Designing a minibinder against a Pseudomonas DUF3168 protein

A tryptophan on a strand, beside a helix rich in small and nonpolar side chains, is the most distinctive residue of this site on a DUF3168 domain-containing protein from Pseudomonas.

Target sequence: MIEKSLIDRLSPLVDGRVYFGVAPVDAAQPRLVIQTVGTTTGFTLAGWDGSSDLAIQLDAWGESFLEALTLAGLAFAAMTTDDADFTTGSADRLADVFENDTKLFSVSWEYTLQP

The 75-residue starting minibinder: SRKEEVEKATDRKARILKELIEQGNDNKAAEKLVFFFVYLKKQGFSDEELREAYSSIERKAKLPEEMREAIKLLL

A model of the two together, with the target as the first chain:
Amino acid sequence: MIEKSLIDRLSPLVDGRVYFGVAPVDAAQPRLVIQTVGTTTGFTLAGWDGSSDLAIQLDAWGESFLEALTLAGLAFAAMTTDDADFTTGSADRLADVFENDTKLFSVSWEYTLQP
Amino acid sequence: SRKEEVEKATDRKARILKELIEQGNDNKAAEKLVFFFVYLKKQGFSDEELREAYSSIERKAKLPEEMREAIKLLL
């Protein structure tokens, strides 16, 4: 399953602190959060081309912008290594986030994955 | 040679980082530093080669302490 492949490749970067959707309230930093954004399909004048890519958002959280940025870079390296479970078709940098309630920073990328 | 090309790339990167830091653009400098090392890792450079490149950059660019702390995850 692609979720297990994501966890397996990302966990070493954060000592297992990889979460889907939402991290626990007491999660240590730095951490990675994965959100499924949706699927994309390809069309031509002849109709659907048979493609279906999974889009995910990967948030790298840290106690400083630099910590989050560095983790996002390591994740980018891990996410752009093709394997039997998926290949990565694109990566797009999203807007940085500062969460006032927690004083935490997020640097996020959106990846399209081709299983 | 691979060693000479890495040294040239490292020297260019150090000059760019120094200029950005002197201009107060620490975040842009951090982005360039992080992605330079991500690129080297993707090219298969060893941990020792990464540390040598980092030492060369540090000697030339005088990286702020916060930036040195952040980059430890890459080294």

Every structure and binding effect here is computed, not measured. Each step makes substitutions in the parent, the best binder so far. The starting design has no reliable placement on the target, so its contacts are unknown.

Step 1. What follows from Val38Phe + Lys42Leu + Ala70Ile, the first two in binder helix 2 and the third in helix 4?

Prediction: The variant underperforms in silico and is dropped. Its placement is also uncertain, so no contacts explain the loss.

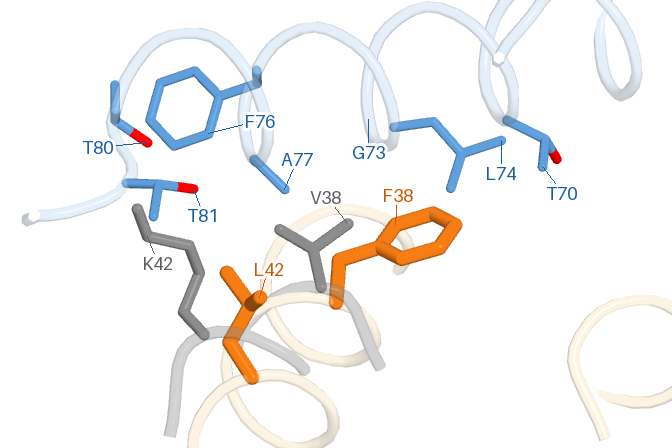
Val38Phe + Lys42Leu near target Gly73, Phe76 and Thr80, with old side chains gray, new ones orange and target residues blue. These views use one predicted model apiece and draw its polar contacts as dashes; some don't hold up in repeat predictions, and the text doesn't count them.

Step 2. How does Val34Ile + Lys42Leu + Ala70Val, in the same two helices, compare?

Prediction: Predicted affinity is essentially unchanged, and the parent stays. The added hydrophobicity yields no defined binding mode.

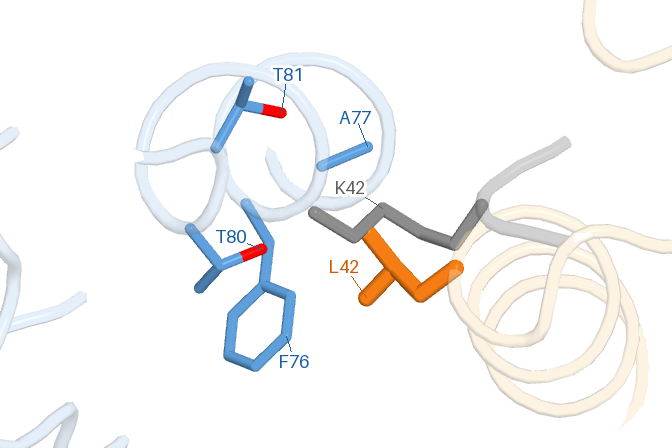
Lys42Leu near target Phe76, Ala77 and Thr80.

Step 3. What about Asn27Gly + Ala30Ile + Leu73Met, again in helices 2 and 4?

Prediction: This is expected to be a weaker binder and is set aside. There is still no dependable interface to suggest why.

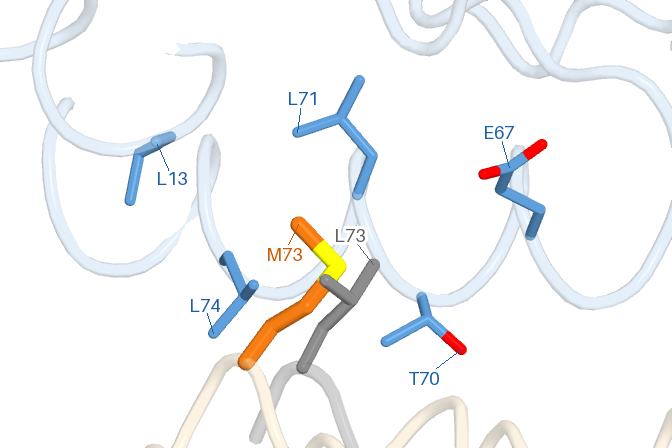
Leu73Met near target Thr70, Leu71 and Leu74.

Step 4. What does Phe35Trp + Val38Ala + Leu74Phe do, resizing two side chains in helix 2 and one in helix 4?

Prediction: Predicted affinity increases greatly, and this becomes the parent. A defined interface appears: Trp35 rests against target Phe76 and Trp109, Ala38 against target Gly73, and Phe74 against target Gly73 and Leu74. Glycine has no side chain, so a small alanine opposite it plausibly lets the helices approach while the rings fill the space around it. No single substitution can take the credit.

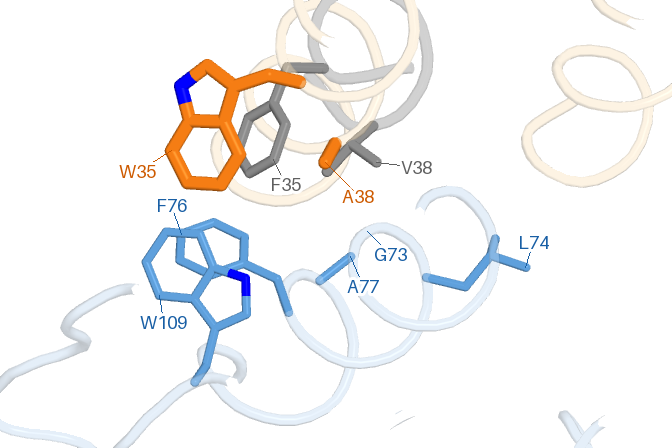
Phe35Trp + Val38Ala with target Gly73, Phe76 and Trp109.

Step 5. Binder Glu31, in helix 2, touches target Phe65 and Leu69 and forms a salt bridge with target Arg93, close to the like-charged target Asp96. Binder Glu66, in helix 4, touches target Leu66. How does Glu31Asp + Glu66Val fare?

Prediction: The pair is predicted to diminish binding sharply and is discarded. The binder can no longer be placed reliably. The shorter aspartate may fail to reach the arginine, though the valine could also be responsible.

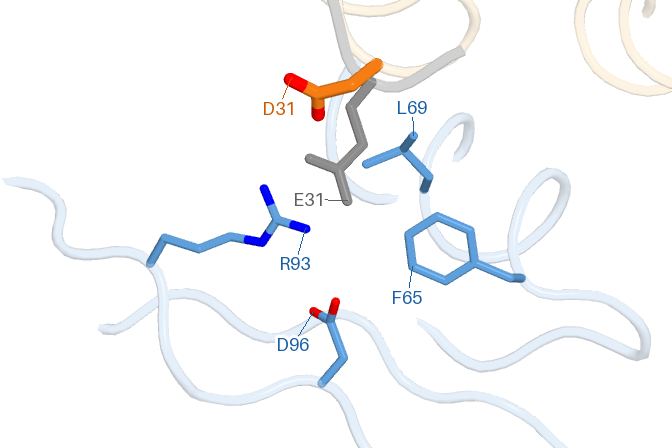
Glu31Asp with target Phe65, Leu69, Arg93 and Asp96.

Step 6. Binder Lys42 lies against target Phe76 and Thr80, and binder Glu66 against target Leu66. What comes of shortening both with Lys42Ala + Glu66Asp?

Prediction: The variant outperforms the parent in silico and replaces it. Ala42 touches target Phe76, and Asp66 still meets target Leu66. With no contact gained, the cause is unclear; removing a flexible, charged chain from beside an aromatic ring may help.

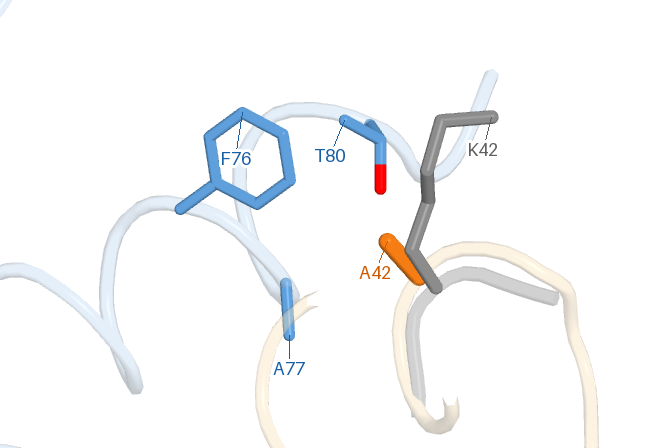
Lys42Ala with target Phe76, Ala77 and Thr80.

Step 7. Binder Asn27 touches target Phe65, while Gln43, ending helix 2, and Gly44, in the following loop, have no lasting partner. What is the effect of Asn27Asp + Gln43Lys + Gly44Lys?

Prediction: The set is predicted to boost binding and is carried forward. Asp27 stays against target Phe65, Lys43 remains free, and Lys44 hydrogen bonds to target Thr81. That bond extends the interface and is a likely contributor.

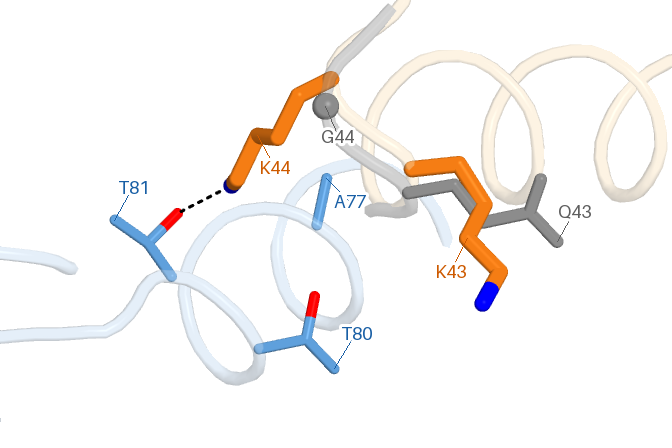
Gln43Lys + Gly44Lys with target Ala77, Thr80 and Thr81.

Step 8. Binder Leu73 and Phe74 both touch target Leu74, the ring also meeting target Gly73; binder Lys32 has no regular contact. What happens with Lys32Ala + Leu73Lys + Phe74Leu?

Prediction: Predicted affinity decreases steeply, so the parent stands. Ala32 stays unengaged, Lys73 shifts to target Thr70, and binder Leu74 keeps target Leu74 but misses the glycine. Thinner nonpolar coverage of the target helix is a plausible cause.

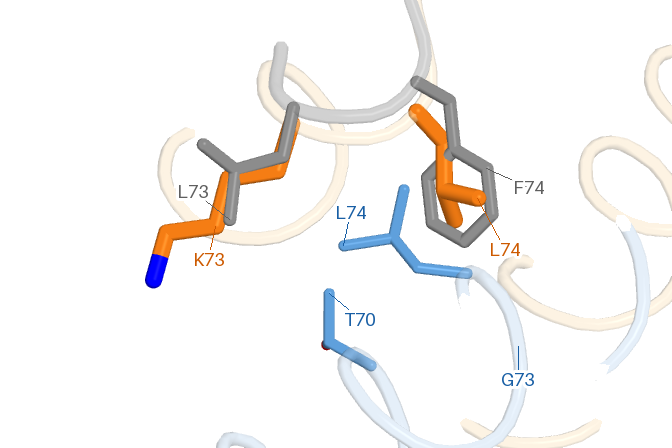
Leu73Lys + Phe74Leu with target Thr70, Gly73 and Leu74.

Step 9. Binder Ile16, in helix 1, has no stable target contact, Met67 grazes target Leu66, and Leu73 leans on target Leu74. Where does Ile16Glu + Met67Ile + Leu73Lys lead?

Prediction: It underperforms in silico and is not kept. Glu16 and Ile67 leave their contacts as before, but Lys73 only brushes target Thr70 and Leu74, and binder Asp27 loses target Phe65. Lysine probably replaces leucine's packing poorly. The deeper loss in step 8 hints that binder Phe74 matters too, although the other substitutions differ.

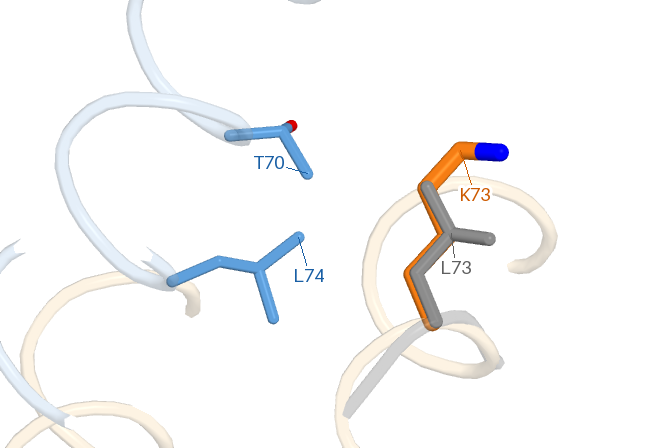
Leu73Lys with target Thr70 and Leu74.

Step 10. Binder Ala38 faces target Gly73, and Asp66 meets target Leu66. What does Ala38Pro + Asp66Trp bring?

Prediction: This is expected to be a much weaker binder, with no trustworthy placement, and is rejected. Proline lacks the backbone NH that a helix uses and may distort helix 2; the bulky tryptophan may also fit badly.

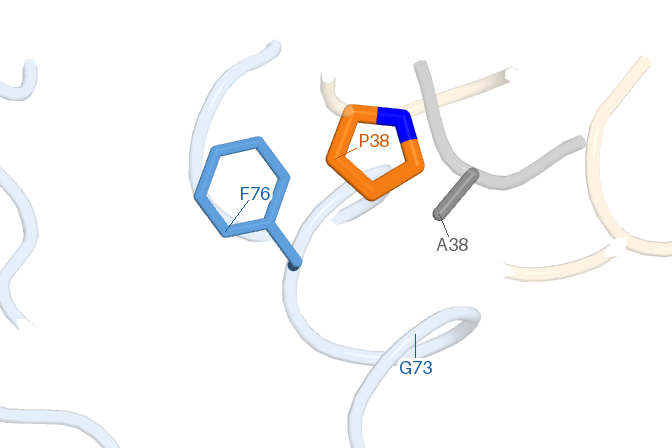
Ala38Pro with target Gly73 and Phe76.

Step 11. Binder Glu31 contacts target Leu69 and Arg93, Asp66 touches target Leu66, and Phe74 covers target Gly73 and Leu74. How does Glu31Tyr + Asp66Tyr + Phe74Leu compare?

Prediction: It underperforms by a wide margin in silico, and the parent remains. The binder docks differently: Tyr31 and its Leu74 find no steady partners, while Tyr66 skims target Ala77, Ala78 and Thr81. Losing both the salt bridge and the phenylalanine's packing may undo the original arrangement.

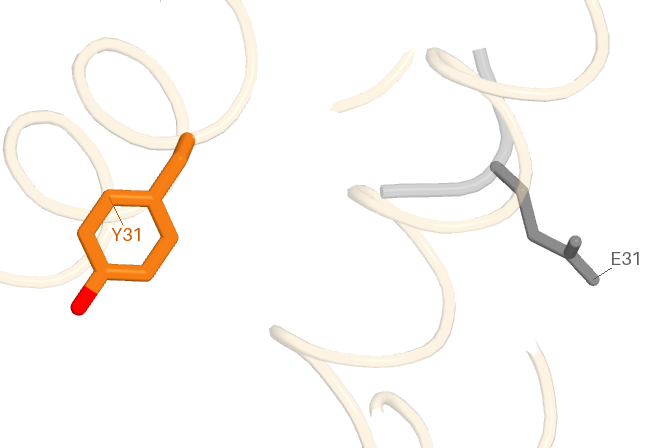
Glu31Tyr in an overlay of the two binders, with no target residue drawn.

Step 12. Binder Asp27 touches target Phe65, Glu31 pairs with target Arg93, and Val34 sits against target Leu69 and Thr70. What results from Asp27Asn + Glu31Gln + Val34Ala?

Prediction: The trio is predicted to diminish binding greatly and is dropped, its position on the target unresolved. Glutamine has glutamate's length without its charge, and alanine offers less surface than valine. Either could matter, whereas earlier parents docked with Asn27.

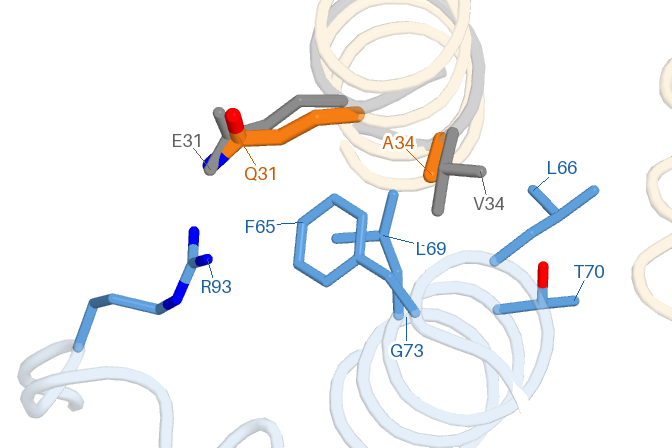
Glu31Gln + Val34Ala laid onto the parent's pose, with target Leu69, Thr70 and Arg93.

Step 13. Binder Trp35 now touches target Gly73, Phe76 and Trp109, Lys44 bonds to target Thr81, and Phe74 meets target Gly73 and Leu74. What if Trp35Phe + Lys44Gly + Phe74Leu restores their starting identities?

Prediction: Predicted affinity decreases sharply, and the parent is retained. Phe35 keeps the tryptophan's partners and adds target Leu69 and Ala72. However, Gly44 loses the hydrogen bond, binder Leu74 misses target Gly73, and binder Leu73 moves from target Leu74 to target Thr70. The extra neighbors apparently do not make up for these changes.

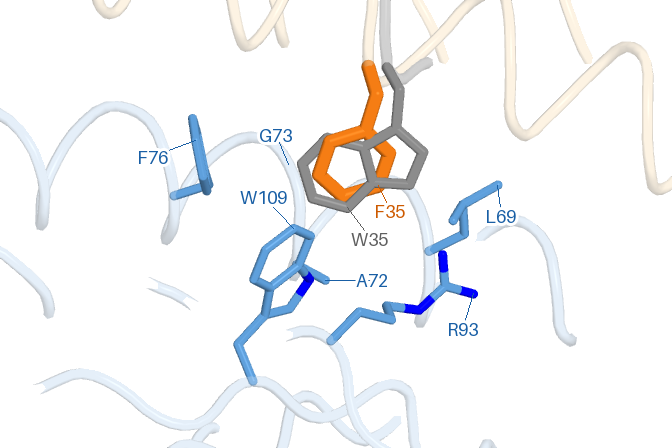
Trp35Phe with target Leu69, Ala72, Gly73, Phe76 and Trp109.

Step 14. Binder Ala30 grazes target Leu66 and Leu69, Ala70 nestles against target Leu66 and Thr70, and Phe74 against target Gly73 and Leu74. How does Ala30Ser + Ala70Leu + Phe74Tyr fare?

Prediction: It is expected to be a far weaker binder and is discarded. No clear docking emerges. Leucine may crowd a close helix contact, and the new hydroxyls may be costly to bury.

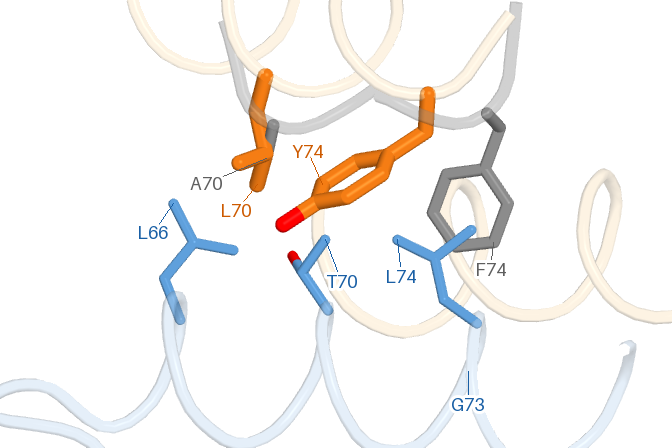
Ala70Leu + Phe74Tyr with target Leu66, Thr70, Gly73 and Leu74.

Step 15. Binder Asp27 touches target Phe65, and Lys44 bonds to target Thr81. What does reversing both charges with Asp27Lys + Lys44Glu do?

Prediction: The swap is predicted to diminish binding severely and is not adopted. The binder sits differently, with neither new residue holding a contact. Both former partners are uncharged, so these contacts do not fully explain the loss.

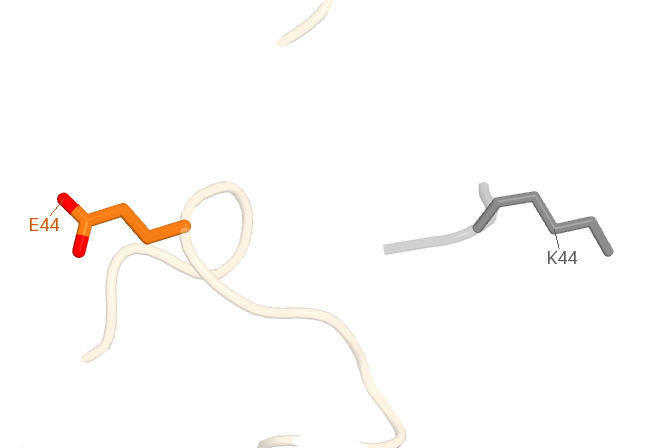
Lys44Glu with the two binders superimposed and no target residue drawn.

Step 16. Binder Met67 brushes target Leu66, and Phe74 spans target Gly73 and Leu74. What follows from Met67Phe + Phe74Val?

Prediction: The variant underperforms heavily in silico, leaving the parent in place. Its binding mode is uncertain. Valine is probably too short to replace the ring, though Phe67 may also disturb packing.

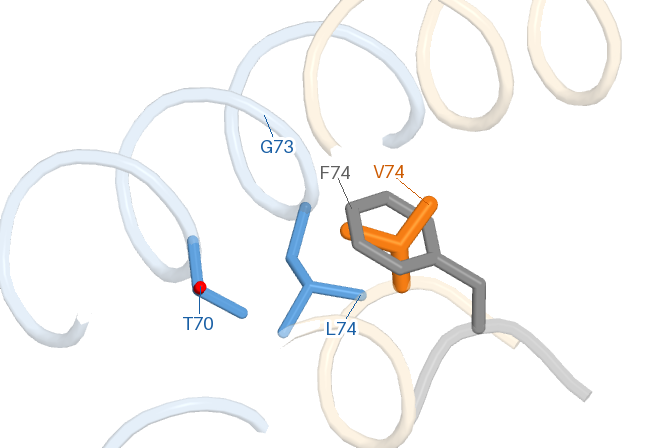
Phe74Val laid onto the parent's pose, with target Thr70, Gly73 and Leu74.

The best design carries the substitutions of steps 4, 6 and 7, has a confidently modelled interface, and is expected to be a far stronger binder than the start: SRKEEVEKATDRKARILKELIEQGNDDKAAEKLVWFFAYLKAKKFSDEELREAYSSIERKAKLPEDMREAIKLFL

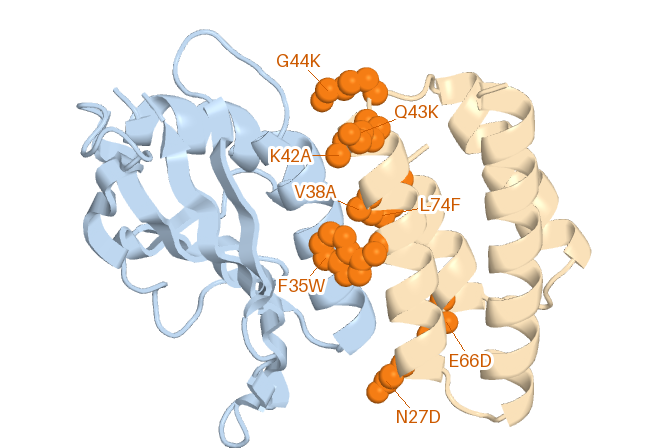
The whole complex, target pale blue and binder pale orange, with side chains that differ from the start as orange spheres.

The predictions favor two binder helices laid against the target helix around its Gly73, though no substitution is tested alone. On helix 2, they favor a large aromatic, Trp35, against target Phe76 and Trp109, small Ala38 and Ala42 opposite target Gly73 and Phe76, and nonpolar Val34 against target Leu69. On helix 4, they favor compact Ala70 against target Leu66 and Thr70, with hydrophobic Leu73 and Phe74 covering target Leu74.

Around this core, they favor a long acid, Glu31, reaching target Arg93, a hydrogen bond donor, Lys44, for target Thr81, and short acids, Asp27 and Asp66, beside target Phe65 and Leu66. They disfavor binder variants that shorten or neutralize Glu31, replace Phe74 with an aliphatic residue or tyrosine, put lysine at 73 or proline at 38, add bulk at 66, put leucine at 70, or reverse the charges at 27 and 44.